Target, a bacterial DUF4160 domain-containing protein: MSPTVFRKAGYRFFFISREEERMHVHVVSADGEAKFWLKPNIELARNYRYPVPQLRYIKALIEEQYDELTGAWRGYFRR

Starting antibody Fv: VH: QVQLKQSGAELMKPGASVKISCKATGYSITDYSIEWVKQRPGHGLEWIGEIDTELRYINYNEKFKGKATLTADTSSNTAYMQLSSLTSEDSAVYYCARALVVEVDGRLEWGFAFWGQGTSVTVSS VL: DIQLTQSPASLSASVGETVTITCRASGNIDNALAWYQQKQGKSPQLLVYNANSLLDGVPSRFSGSGSGTQYSLKINSLQPEDFGNYYCQHLGTSLYTFGGGTKLELK

The antibody sat against a target helix that included Val52 through Lys59, reaching also to the preceding loop and to strand residues Glu43 and Leu44. The heavy chain (HC) made most of the contacts: CDR-H1 and CDR-H2 gathered around Arg56 and Val52, while CDR-H3 covered Pro51, Pro53, Gln54 and Tyr57. The light chain (LC) touched Arg49.

Antibody residues and replacements are marked HC or LC and numbered sequentially along each chain; unmarked residues belong to the target. All structures and changes in binding were computed, and none was confirmed by measurement.

## Trial 1: HC E54Q/W110M

HC Glu54, in CDR-H2, lay against Arg56 and formed a salt bridge with Lys59, though it was also near the like-charged Glu63. HC Trp110, in CDR-H3, rested on Pro51 and Pro53. Grafting E54Q/W110M onto the starting design greatly loosened its predicted grip on the target.

The variant could not be placed reliably, and the starting sequence remained the working design. Glutamine removed a charge and methionine removed a broad aromatic face, but their effects could not be separated.

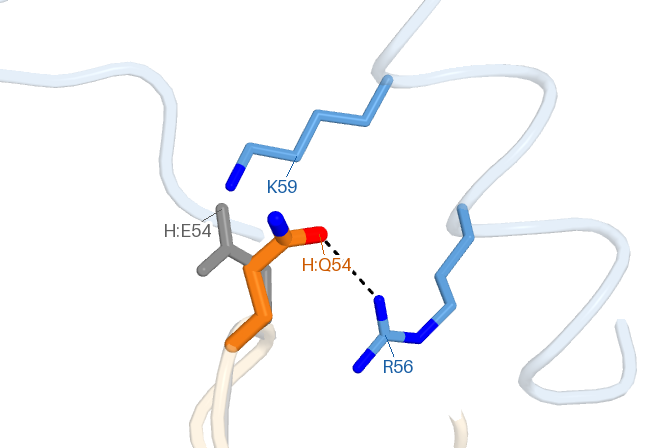
HC E54Q near target Arg56 and Lys59, with the old side chain in gray, the new one in orange and target residues in blue. The close-ups each come from a single predicted structure, whose polar contacts are dashed; only those that persist from model to model count as bonds in the text.

## Trial 2: HC G106L

HC Gly106, in CDR-H3, only grazed Tyr57. For the HC G106L variant, the predicted affinity declined.

No dependable binding mode emerged, and the replacement was dropped. A branched, nonpolar side chain may have fitted poorly here, though there were no modelled contacts to confirm this.

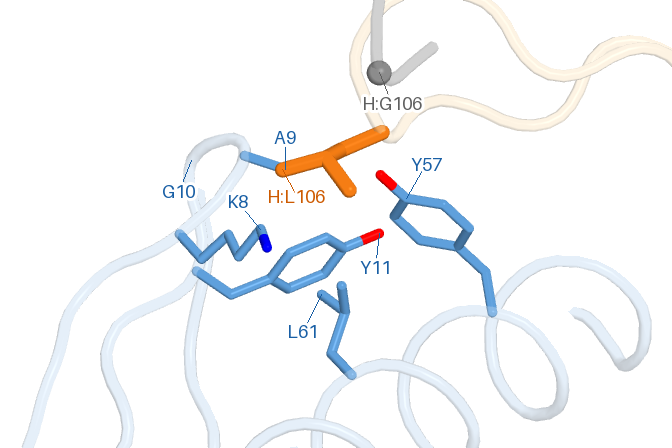
HC G106L, overlaid on the earlier design's pose, near target Lys8, Ala9, Gly10, Tyr11, Tyr57 and Leu61.

## Trial 3: HC A99L/L108V

Both positions lay in CDR-H3. HC Ala99 had no consistent contact with the target, while HC Leu108 touched Pro53, Gln54 and Tyr57. The predicted consequence of A99L/L108V was strengthened binding.

HC Leu99 now reached Pro53, and the smaller HC Val108 kept all of its predecessor's partners. More nonpolar cover over the proline ring was a plausible source of the gain, although neither replacement was tried alone. The pair entered the working design.

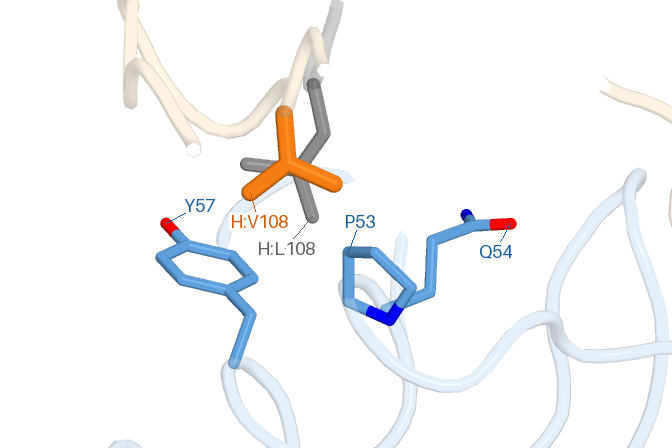
HC L108V beside target Pro53, Gln54 and Tyr57.

## Trial 4: HC L55Q

HC Leu55, in CDR-H2, nestled against the target's own Leu55 and Arg56. Introducing HC L55Q was predicted to loosen the working design's grip severely.

The model found no convincing arrangement for the complex. Glutamine is close to leucine in size, but its amide needs hydrogen-bond partners, which a leucine and the hydrocarbon stem of an arginine would be unlikely to supply. HC Leu55 stayed.

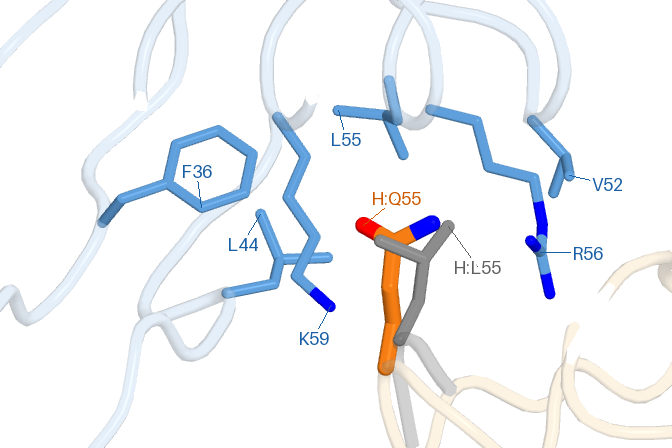
HC L55Q, superimposed on the earlier pose, among target Phe36, Leu44, Val52, Leu55, Arg56 and Lys59.

## Trial 5: HC Y57E

HC Tyr57, also in CDR-H2, lay across Leu44 and Val52 and hydrogen-bonded to Asn47. For the HC Y57E variant, the computed affinity fell steeply.

Its position on the target was uncertain. Tyrosine offers both a ring for nonpolar neighbors and a hydroxyl for polar ones. Glutamate probably gave up that ring contact while bringing a charge to a hydrophobic patch, and it was not kept.

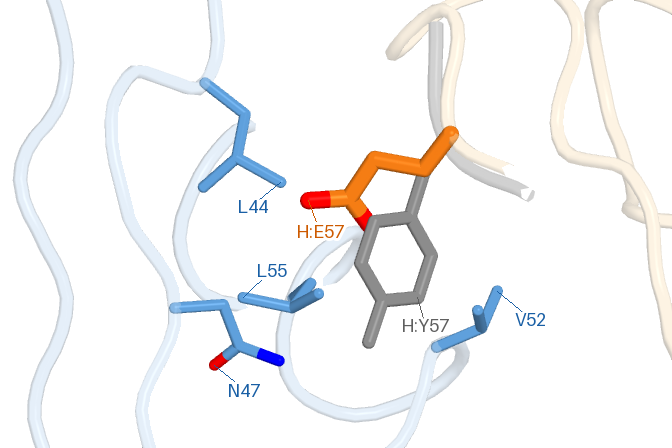
HC Y57E, shown on the earlier pose, with target Leu44, Asn47, Val52 and Leu55.

## Trial 6: HC E50L

HC Glu50, at the start of CDR-H2, touched Val52. The modelled consequence of HC E50L was much weaker binding.

No trustworthy pose was obtained, and the contacts did not explain the loss, since leucine would ordinarily suit a valine neighbor. The glutamate, which was retained, may have helped to organize the antibody's own loops.

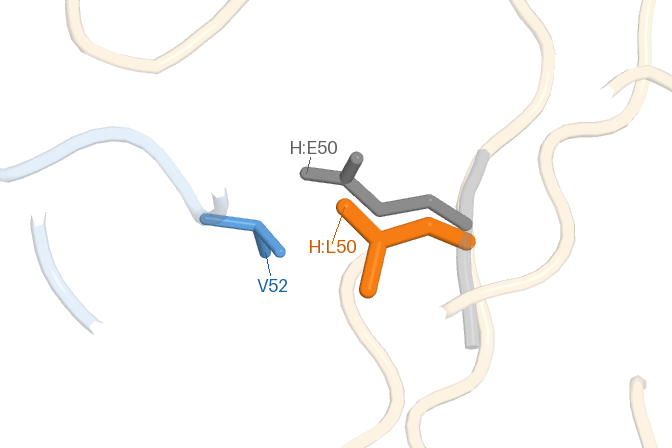
HC E50L, placed on the earlier pose, next to target Val52.

## Trial 7: HC E54L

In the working design, HC Glu54 still leaned on Arg56 and paired with Lys59. Grafting HC E54L onto that design improved its predicted grip.

HC Leu54 kept the Arg56 contact and gave up the salt bridge, while HC Gly106 gained a backbone hydrogen bond to Tyr57. An exposed salt bridge often contributes little, because both charges are already well solvated. Leucine may have gained more by covering the nonpolar stem of Arg56, and it was carried forward.

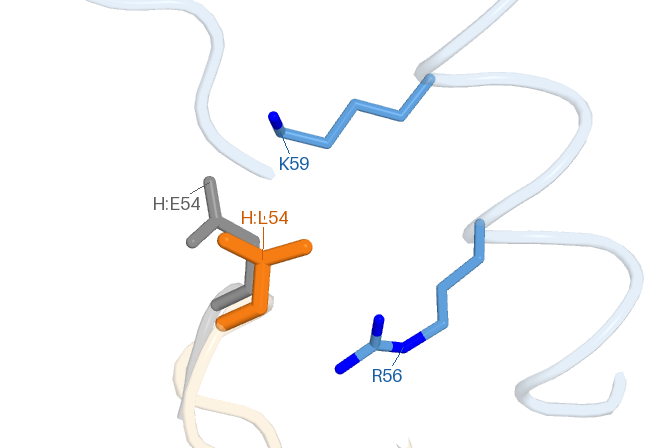
HC E54L alongside target Arg56 and Lys59.

## Trial 8: HC T30I/V108L

HC Thr30, in CDR-H1, hydrogen-bonded to Arg56 through its backbone, and HC Val108 touched Pro53, Gln54 and Tyr57. For the T30I/V108L variant, the predicted affinity dropped sharply.

HC Ile30 preserved the backbone bond, but the antibody shifted on the target. HC Leu108 did not reach Pro53, and Tyr57 lost both its contact with HC Glu103 and its hydrogen bond with HC Gly106. Leucine had fitted at HC position 108 in the starting design, so it may have become too bulky once HC Leu99 was present. The isoleucine could equally have been responsible, and both were discarded.

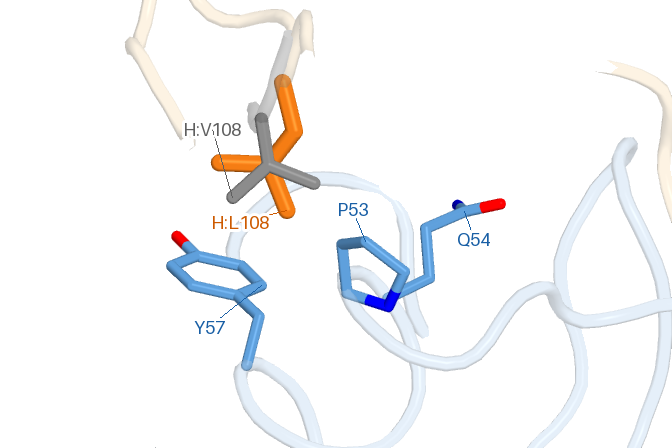
HC V108L with target Pro53, Gln54 and Tyr57.

## Trial 9: HC W110G

HC Trp110 by now spanned Pro51, Pro53 and Gln54. The expected consequence of HC W110G was greatly weakened binding.

The complex had no well-defined pose. Aromatic rings stack favorably against prolines, and glycine presumably left that surface bare while making CDR-H3 more flexible. The tryptophan stayed, and the result suggested that its loss could also have contributed in trial 1.

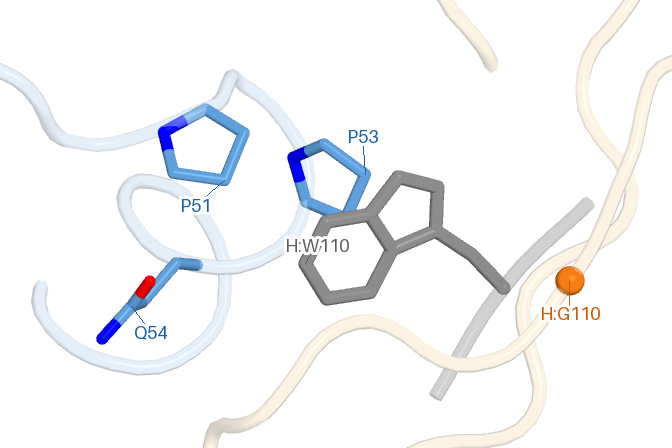
HC W110G near target Pro51, Pro53 and Gln54.

## Trial 10: HC L54D

HC Leu54 rested against Arg56. Putting HC L54D into the working design loosened its predicted grip drastically.

The variant could not be docked with confidence and was set aside. An acid might seem a natural partner for Arg56 and Lys59, but aspartate is shorter than the original glutamate and far more polar than leucine. It probably matched neither the reach of the first nor the nonpolar contact of the second.

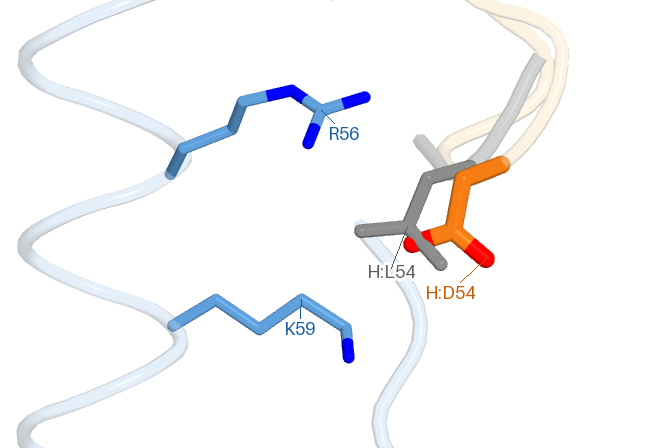
HC L54D, overlaid on the earlier pose, beside target Arg56 and Lys59.

## Trial 11: HC Y32F

HC Tyr32, in CDR-H1, made only glancing contact with Arg56. For the HC Y32F variant, the computed affinity held roughly steady.

HC Phe32 brushed Arg56 just as lightly, suggesting that the hydroxyl contributed little at the interface. The working design kept its tyrosine.

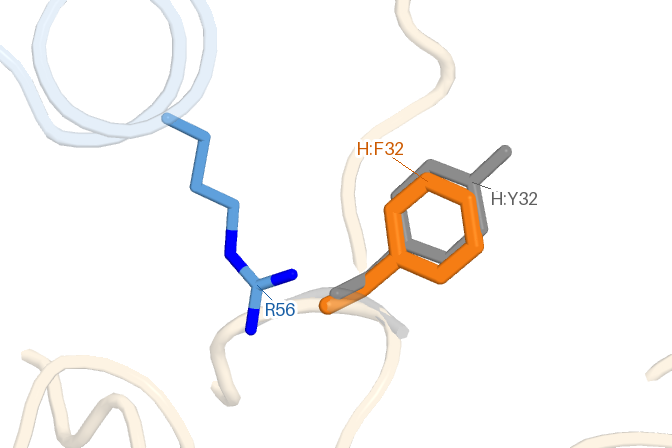
HC Y32F next to target Arg56.

## Trial 12: HC L54D/W110Y

HC Leu54 contacted Arg56, while HC Trp110 covered Pro51, Pro53 and Gln54. The predicted consequence of L54D/W110Y was far weaker binding.

No reliable pose was found, and neither replacement was adopted. HC L54D alone had caused a large predicted loss, so this trial left open whether tyrosine could stand in for the tryptophan.

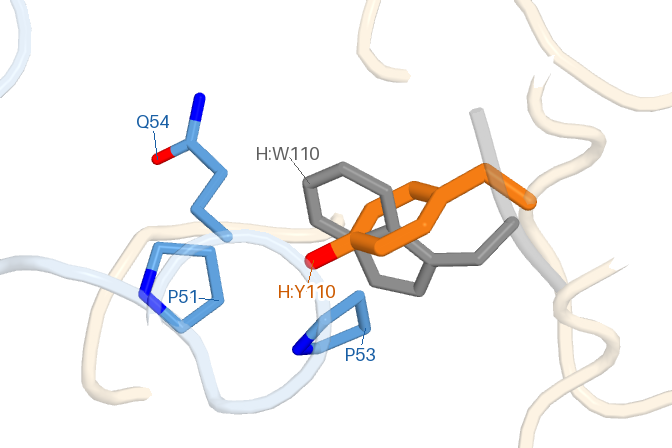
HC W110Y, superimposed on the earlier pose, with target Pro51, Pro53 and Gln54.

## Trial 13: LC G92W

LC Gly92, in CDR-L3, just skimmed Pro51. Grafting LC G92W onto the working design left its predicted grip essentially unchanged.

LC Trp92 reached the target's Asp31, while HC Tyr57 gained close contact with Asn47 and LC Tyr96 with Pro51. The added contacts brought no clear benefit, perhaps because a large hydrophobic ring gains little beside a charged residue at the rim of the site. The glycine remained.

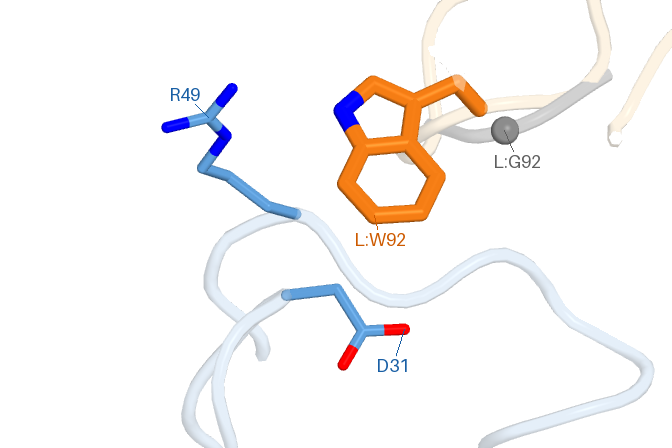
LC G92W near target Asp31 and Arg49.

## Trial 14: HC D31E/D52E

HC Asp31, in CDR-H1, made a backbone hydrogen bond to Arg56. HC Asp52, in CDR-H2, touched Val52 and formed a salt bridge with the same arginine. For the D31E/D52E variant, the modelled affinity declined markedly.

The antibody had no dependable placement, and both aspartates were retained. Each replacement preserved charge but added a methylene group, which may have upset the close geometry around Arg56. HC position 52 was the likelier suspect because its side chain made the salt bridge, but no variant isolated it.

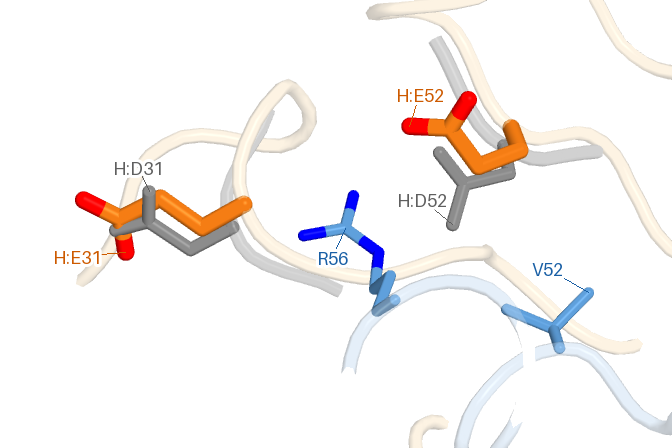
HC D31E/D52E, shown on the earlier pose, with target Val52 and Arg56.

## Trial 15: HC G106D

HC Gly106 held the backbone hydrogen bond to Tyr57 that had appeared in trial 7. The predicted consequence of HC G106D was stronger binding.

HC Asp106 kept that bond and added contact with Ala9, in a target loop. A short, polar side chain may have reached Ala9 while remaining partly solvated, which the bulkier leucine of trial 2 could have found harder, although that trial used an earlier design. The aspartate joined the working design.

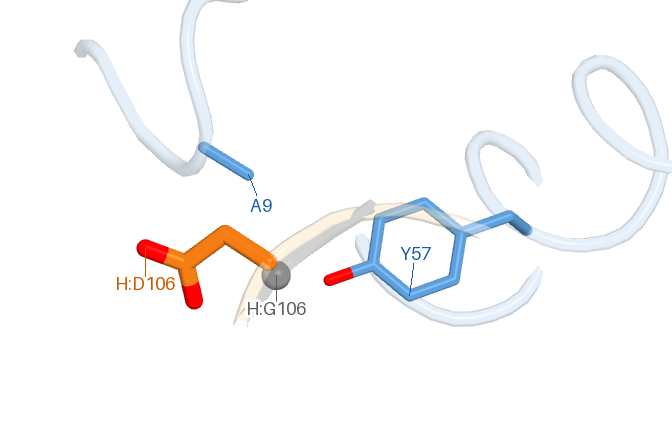
HC G106D beside target Ala9 and Tyr57.

## The resulting design

The best design overall carried HC E54L/A99L/G106D/L108V and an unchanged LC. It was predicted to bind far better than the starting antibody, with a confidently modelled interface.

Final sequence: VH: QVQLKQSGAELMKPGASVKISCKATGYSITDYSIEWVKQRPGHGLEWIGEIDTLLRYINYNEKFKGKATLTADTSSNTAYMQLSSLTSEDSAVYYCARLLVVEVDDRVEWGFAFWGQGTSVTVSS VL: DIQLTQSPASLSASVGETVTITCRASGNIDNALAWYQQKQGKSPQLLVYNANSLLDGVPSRFSGSGSGTQYSLKINSLQPEDFGNYYCQHLGTSLYTFGGGTKLELK

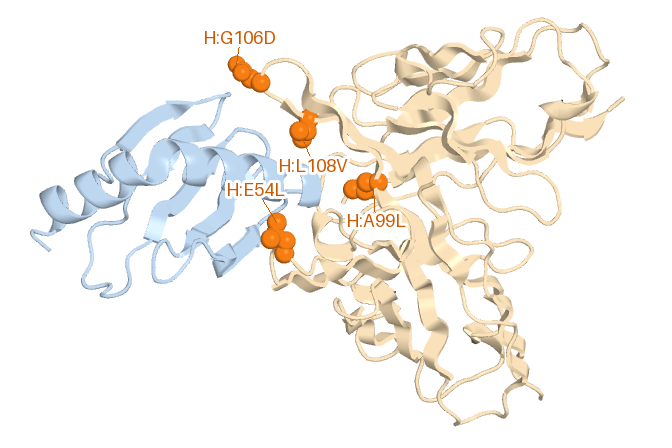
The whole final complex, with the target in pale blue, the antibody in pale orange and side chains that differ from the start as orange spheres.

## What the target asked of a binder

The predictions favored nonpolar cover over the start of the target helix. Pro51, Pro53 and Gln54 suited the broad ring of HC Trp110, with HC Leu99, HC Val101 and the compact HC Val108 also surrounding Pro53. Leu44, Val52 and Asn47 suited an aromatic residue able to hydrogen-bond, HC Tyr57, with HC Glu50 kept beside Val52.

Around Arg56, the models favored leucines at HC positions 54 and 55, together with a salt bridge from HC Asp52 and backbone bonds from HC Thr30 and HC Asp31. The salt bridge to Lys59 was dispensable. Near Ala9 and Tyr57, a short, polar HC Asp106 was preferred. HC Arg56 paired with Glu43, LC Ser94 met Arg49 and LC Tyr96 touched Pro51, but those antibody positions went untested.

The predictions argued against aspartate at HC position 54, glutamine at 55, glutamate at 57, leucine at 50 or 106, and stripping the side chain from 110. They also disfavored the paired replacements HC D31E/D52E and HC T30I/V108L, while extra bulk at LC position 92 offered no clear return.